The target is a Knr4/Smi1-like domain-containing protein from Bacillota, and the sequence used here may be just one domain of it.

Target sequence: MADFKFINNGENKIYNLSEEEILKAEDRMGIRFPDDLRQLYLEVGYGFIKEPSNNAINRIMGPGTVANVKLREGVFEFDPDLDELDEEDKLIFFEVNEGIYISLDLKLPNNPVFYFDTQIADSLEDFLKKFINDNEYYIDLE

The starting design is a minibinder of 86 residues: RRRRRRLRRRREFREAYRIVRSLINNIDNEEEFEFVRALLKILRLEDDDGFDEEHYRRYAEYLYREYNDERFKIILRILRELAAAR

Predicted complex (target, then binder):
């Protein structure tokens, strides 16, 4: 069972959410959130991971935003950065900068985390720990 | 000439991007963040030579129509003033 309490460290901007918001997003998408992501939402919420340089993006998307991306709705309808992404078996949940997306694999056990076609973490918890330690760790991985 | 004018315009958009990026720390709600995020993308794509110009133009047109909001206009005004001062 993952532990996400380290996200709520007093510096990050975290917003609470209800189980109803999660269920509504799942209904919209026609799929269930991976167990670890659902746990993150219920245990912590969603929001922005702050870093020493105060880079303002680095966000965990809320369930509604994840559904908007999956369905190409709202600001994501004509998003050029999404045109070339193959999302059939992945779920975008994290944004490093505008248009730079991180996803969970939906088919593999523990839902490994991907940047484009590169696996950058074995699980959601692994990703968040690595990312908070070094916000650029995923760049230049094989 | 036309190439020199393009390079100047790109510098202006890159500077505008940097300025808007510095404002992100003052955003206190998700709705305002989405407006600023949309603006950041427009400014980045205007500087990028490799994208499909038609798709990119449609994205910019969609955002301007959808975000016809006073806050978006304020940000654009600030960017225009900064570009003129440089």
């Amino acid at each position: 069972m993952a532990d996400f309490k380290f996200i709520n460290n007093g510096e990050n901007k975290i917003y609470n959410l209800s189980e109803e918001e999660i269920l509504k997003a799942e209904d919209r998408m026609g799929i269930r959130f991976p167990d670890d992501l659902r746990q993150l939402y219920l245990e912590v919420g969603y929001g922005f991971i702050k870093e020493p340089s105060n880079n303002a993006i680095n966000r965990i998307m809320g369930p509604g935003t994840v559904a908007n991306v999956k369905l190409r709705e709202g600001v994501f309808e004509f998003d050029p950065d999404l045109d070339e992404l193959d999302e059939e078996d992945k779920l975008i949940f994290f944004e490093v900068n505008e248009g730079i997306y991180i996803s969970l694999d939906l088919k593999l056990p523990n839902n490994p985390v991907f940047y484009f076609d590169t696996q950058i973490a074995d699980s959601l918890e692994d990703f968040l720990k690595k990312f908070i330690n070094d916000n650029e760790y995923y760049i230049d991985l094989e | 000439r036309r190439r020199r004018r393009r390079l100047r315009r790109r510098r202006e958009f890159r500077e505008a991007y940097r300025i808007v990026r510095s404002l992100i720390n003052n955003i206190d709600n998700e709705e305002e963040f989405e407006f600023v995020r949309a603006l950041l993308k427009i400014l980045r794509l205007e500087d990028d030579d490799g994208f499909d110009e038609e798709h990119y133009r449609r994205y910019a047109e969609y955002l301007y129509r959808e975000y016809n909001d006073e806050r978006f206009k304020i940000i654009l005004r600030i960017l225009r003033e900064l570009a003129a001062a440089r």

The site on the target is mostly loops, with some strand and helix. It mixes nonpolar residues (F48, I57, V75, F76, P80) with an acidic cluster (D79, D81, E95, E98) and the positively charged R59. Three binder helices face it. Every structure here is predicted, and every verdict on binding is computed from those structures rather than measured.

All swaps are in the binder. Each variant is built on the running best and compared with it, beginning with the starting design.

Problem: What happens with D to W at position 28, in a loop, and Y to W at position 67, in helix 3?

Solution: The variant ranks worse. Binder D28 only grazes target Y15, and binder Y67 only grazes V75. With the tryptophans, the model cannot place the binder reliably. Their bulk may be awkward, but the old contacts are too faint to explain the result.

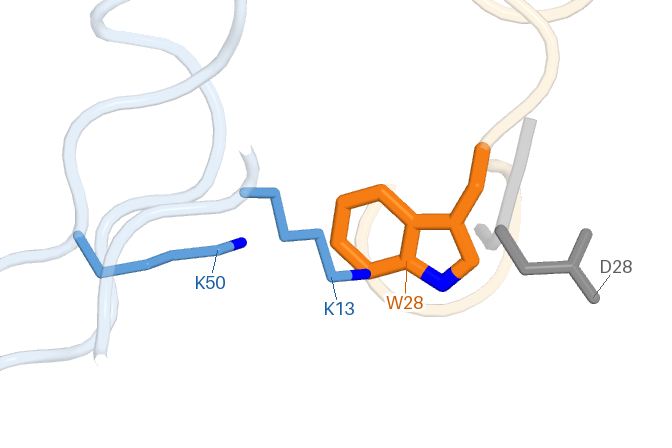
D to W at position 28, overlaid on the earlier pose near K13 and K50, with the old side chain gray, the new one orange and target residues blue. Only one of the repeated predictions is pictured each time, with dashes for its possible hydrogen bonds; the text goes by what most predictions agree on, which may be fewer bonds.

Problem: What does F to E at position 33, in helix 2, do?

Solution: It is predicted to diminish binding sharply. Binder F33 nestles against target F48, I57 and R59, and with glutamate no dependable pose emerges. This largely greasy patch probably suits a ring better than a charge, even with R59 nearby.

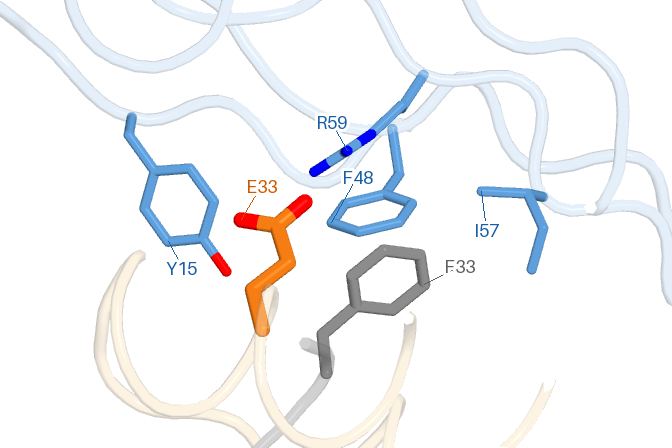
F to E at position 33, with target Y15, F48, I57 and R59.

Problem: How about E to G at position 30, R to G at 37 and K to R at 41, all in helix 2, plus F to D at 51, in a loop?

Solution: This variant scores far below the running best. Binder E30 engages target Y46 and R59, R37 and K41 form salt bridges to the acidic cluster, and F51 rests on P80. Afterward, the binder's placement is uncertain. Two glycines remove side chains and may loosen the helix, though no single swap can be blamed.

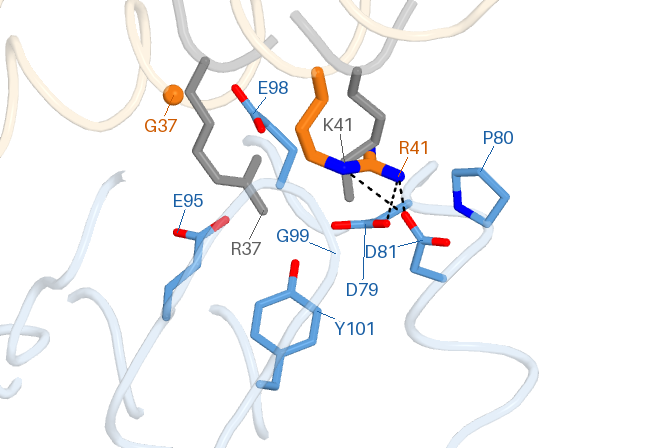
K to R at position 41 and R to G at 37, with target D79, D81, E95 and E98.

Problem: What comes of E to Y at position 30 and F to D at 33, with H to R at 55 and Y to V at 62 in helix 3?

Solution: The set is expected to hurt badly, and it yields no trustworthy complex. It replaces binder E30, which pairs with target R59, along with H55 and Y62, which both lean on target F78. An acid again takes the place of F33, a plausible cause that this variant does not isolate.

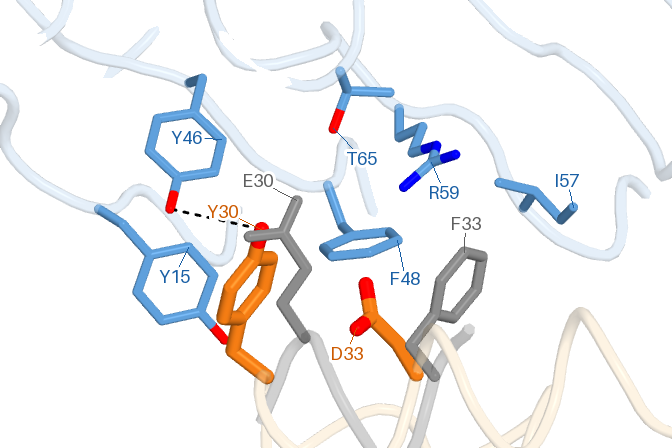
E to Y at position 30 and F to D at 33, with target Y46, F48, I57 and R59.

Problem: Does anything change with I to L at position 27, in a loop, and L to F at 40, in helix 2?

Solution: The pair is expected to reduce affinity. Binder I27 hydrogen-bonds to target K13 through its backbone, while L40 lies against E98. The variant has no clear pose. Phenylalanine might crowd E98, but the contacts leave the cause open.

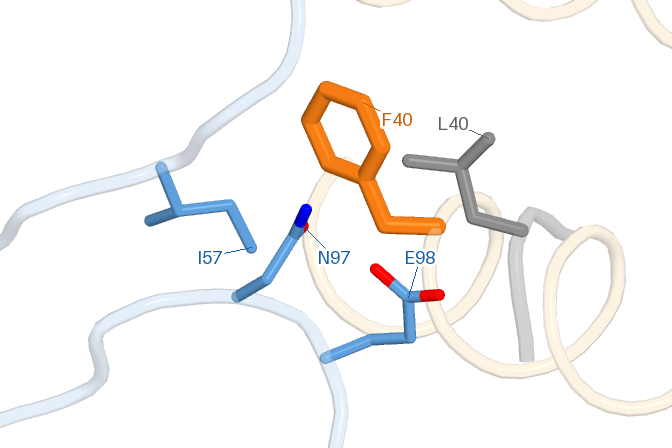
L to F at position 40, with target I57, N97 and E98.

Problem: What about R to K at position 37 alone?

Solution: It ranks far worse. Binder R37 forms salt bridges with target D79 and E95, hydrogen-bonds to Y101 and touches F76, despite sitting near the like-charged R59. With lysine, the predicted arrangement becomes unreliable. Lysine may keep the repulsion while losing the broad hydrogen-bonding head that lets arginine offset it.

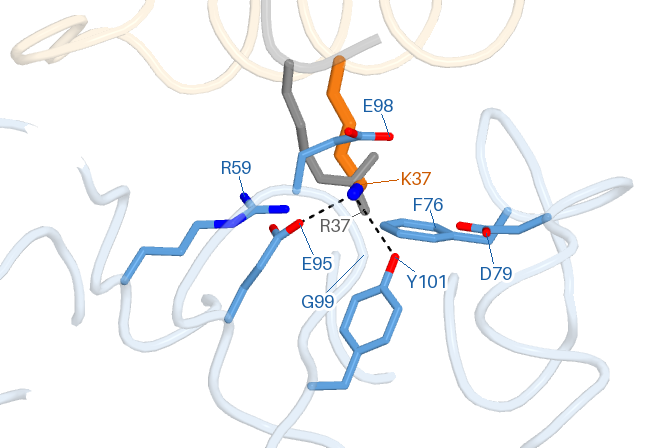
R to K at position 37, with target R59, D79, E95 and Y101.

Problem: How does R to H at position 21, in helix 1, fare?

Solution: It ranks about level, so the running best stays. Binder R21 has a hydrogen bond to target N97 and a salt bridge to E98, whereas histidine settles against N55 and A56. The new packing may compensate for the lost polar links.

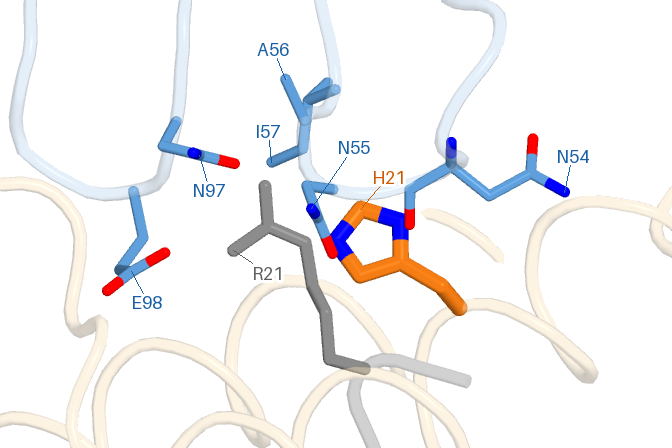
R to H at position 21, with target N55, A56, N97 and E98.

Problem: What follows from I to Q at position 27?

Solution: Predicted binding is essentially unchanged, and the swap is not kept. The backbone hydrogen bond to target K13 gives way to contact with Y15, while binder Y17 and R21 lose their hydrogen bonds to E98 and N97. This loop position seems able to accept a polar side chain.

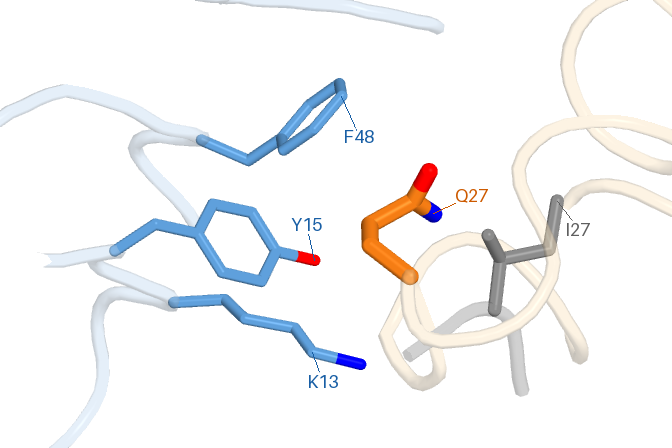
I to Q at position 27, the old binder overlaid on the new pose, with target K13, Y15 and F48.

Problem: What is the effect of I to L at position 24 in helix 1, N to A at 25 in the next loop, E to D at 34 in helix 2 and H to A at 55 in helix 3?

Solution: Together they are predicted to boost binding greatly, and all four enter the running best. Binder D34 keeps the salt bridge to target R59, adds a hydrogen bond to T65 and fits against T65 and F76. Nearby, binder E30 trades its hydrogen bond to Y46 for one to the G62 backbone, and F35 reaches V75.

Binder A25 gives up a hydrogen bond to target N54, A55 keeps P80 but loses F78, and L24 makes no lasting contact. The shorter acid may let helix 2 sit more snugly, but the credit belongs to the group.

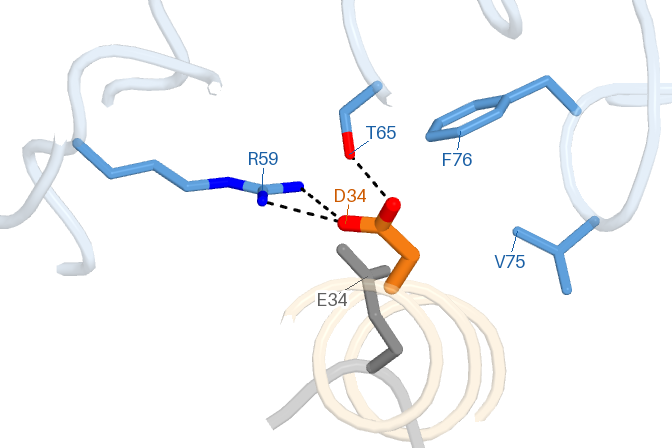
E to D at position 34, with target R59, T65, V75 and F76.

Problem: Where do Y to R at position 17, in helix 1, and Y to I at 59, in helix 3, leave the design?

Solution: It scores below the running best. Binder Y17 lies against target E98 and hydrogen-bonds to it, but arginine finds no stable partner despite its complementary charge. Binder Y59 spans V75, F78, D79 and P80, with a hydrogen bond to the V75 backbone, while isoleucine retains only F78. Either tyrosine's mix of ring and hydroxyl may be missed.

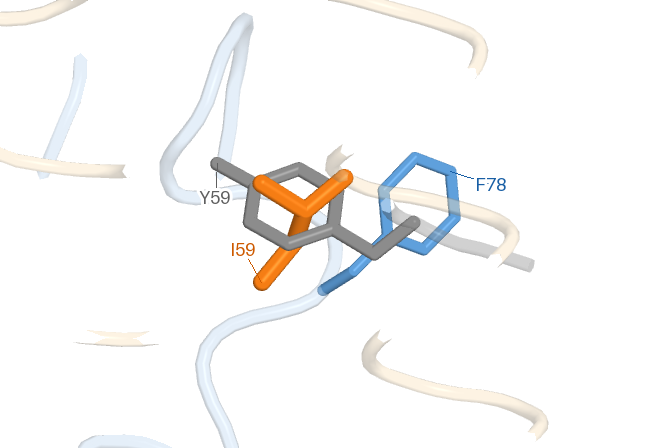
Y to I at position 59, the old binder overlaid on the new pose, with target F78.

Problem: And R to V at position 37?

Solution: This swap is expected to enhance affinity, and it joins the running best. Arginine's salt bridges to target D79 and E95 go, but so does its close approach to R59. Valine tucks against I57 and E98, and binder K41 takes over the hydrogen bond to Y101. A small nonpolar side chain plausibly avoids the repulsion that arginine had to offset and lysine apparently could not.

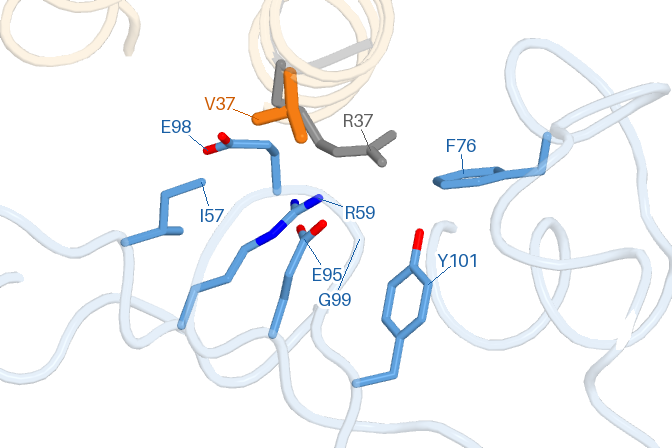
R to V at position 37, with target I57, R59, E95 and E98.

Problem: What do E to Q at position 30 and Y to Q at 56, in helix 3, bring?

Solution: The variant ranks worse. Binder E30 has a salt bridge to target R59 and hydrogen bonds to G62 and T65, whereas neutral glutamine merely touches Y46. Binder Q56 also loses tyrosine's hold on P80 and D81. The missing charge is a reasonable suspect, though the two effects cannot be separated.

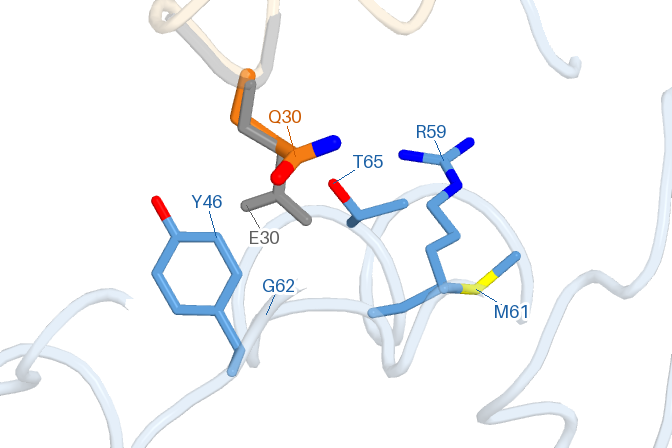
E to Q at position 30, with target Y46, R59, G62 and T65.

Problem: What results from R to E at position 14 in helix 1, Y to R at 17, V to K at 37 and Y to F at 56?

Solution: The combination is predicted to diminish binding severely. Binder K37 gains a salt bridge to target E95 but puts positive charge back beside R59, echoing the earlier lysine. R17 loses E98, F56 loses P80 and D81, and position 14 stays out of steady contact. Repulsion may contribute, alongside those losses.

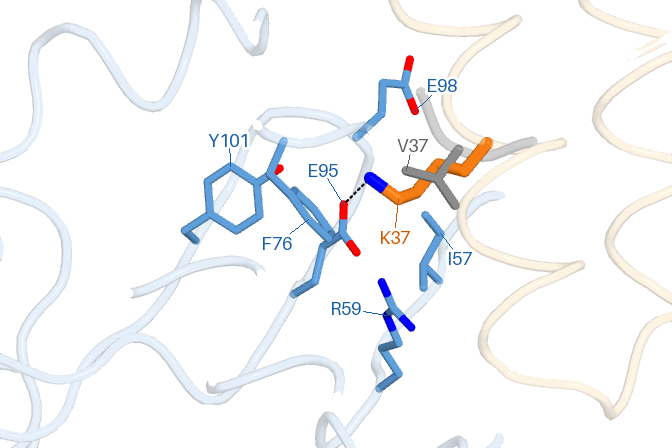
V to K at position 37, with target I57, R59, E95 and E98.

Problem: How does the design respond to L to H at position 24, I to L at 27, A to R at 38 in helix 2 and Y to L at 56?

Solution: It scores far below the running best, with no convincing pose. Beforehand, binder L24 meets target I57, I27 skims K13 and Y15, A38 brushes V75, and Y56 holds P80 and D81. A polar ring beside I57 or a long charged chain beside V75 could each be disruptive.

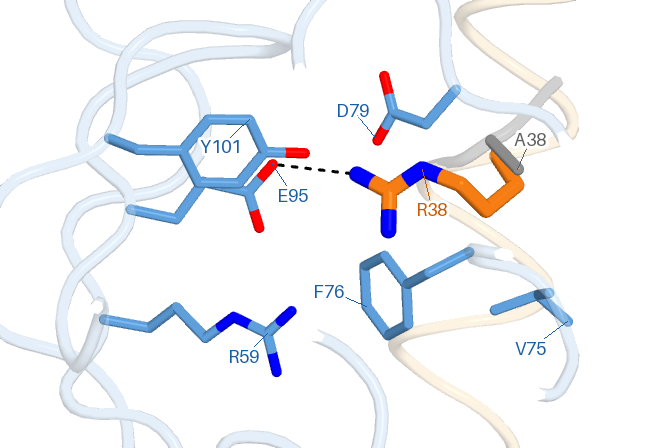
A to R at position 38, with target R59, V75, F76 and D79.

Problem: What happens with L to G at position 40, Y to S at 56, Y to F at 59 and Y to P at 67?

Solution: These swaps are expected to hurt considerably. The binder shifts, with G40 losing target E98, S56 losing P80 and D81, and F59 only grazing F78. The hydrogen bonds from binder Y59 and Y67 to the V75 backbone both vanish. Glycine and proline may also destabilize their helices.

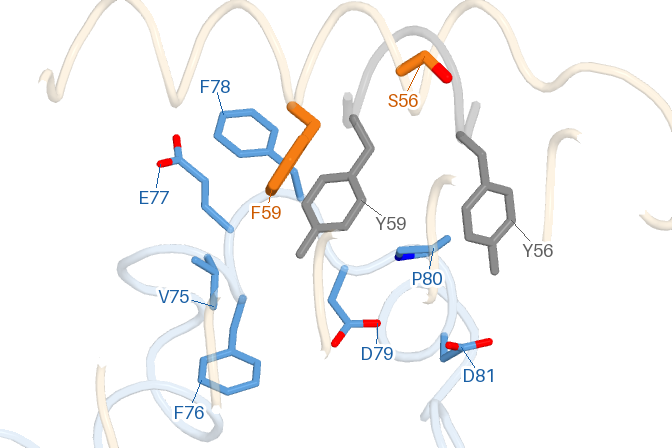
Y to F at position 59 and Y to S at 56, with target V75, F78, P80 and D81.

Problem: What about D to V at position 28 and Y to K at 62?

Solution: The pair is expected to help and becomes the running best. Binder V28 rests against target Y15, replacing a hydrogen bond to that residue and a salt bridge to K13. K62 gives up tyrosine's contacts with G74, E77 and F78, and Y56 lets go of P80 and D81. Meanwhile, binder A38 closes on V75, and K41 gains P80 and a salt bridge to E95. A better-seated helix 2 may outweigh the losses, but neither swap is tested alone.

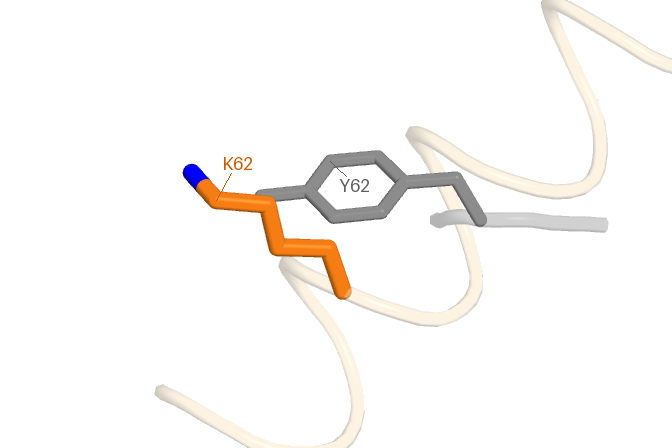
Y to K at position 62, the old binder overlaid on the new pose, with no target residue near enough to draw.

That variant is the overall best, ranking far better than the start with a confidently predicted interface. It carries L24, A25, V28, D34, V37, A55 and K62.

Final sequence: RRRRRRLRRRREFREAYRIVRSLLANIVNEEEFDFVVALLKILRLEDDDGFDEEAYRRYAEKLYREYNDERFKIILRILRELAAAR

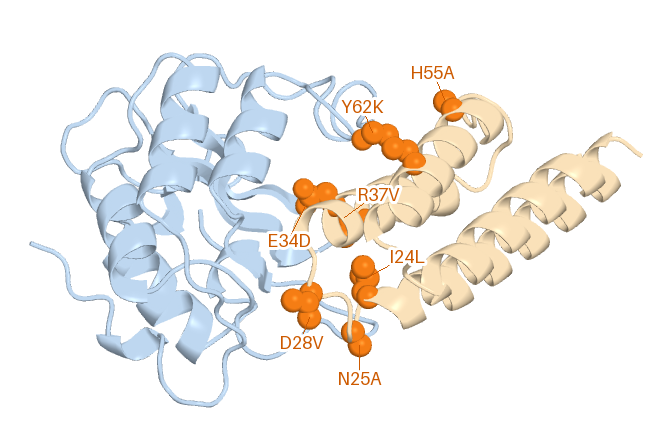
The final complex, with the target pale blue, the binder pale orange and the changed side chains as orange spheres.

The predictions favor an interface carried by binder helix 2. The best-supported choices, tested singly, are an aromatic ring at position 33 against target F48 and I57, and a small nonpolar residue at 37. Grouped swaps suggest acids at 30 and 34 near target R59 and T65, with aspartate at 34, and a small side chain at 38 beside V75.

In the final model, binder K41 and R44 meet the target's acidic cluster, while Y17 and L40 flank E98. Binder L24 and V28 add nonpolar contacts with I57 and Y15, and position 21 appears to tolerate histidine.

The predictions disfavor an acid at 33 and lysine at 37. Less certainly, they argue against removing the charge at 30, replacing the tyrosines at 17 and 59, or putting glycine or proline in the contacting helices.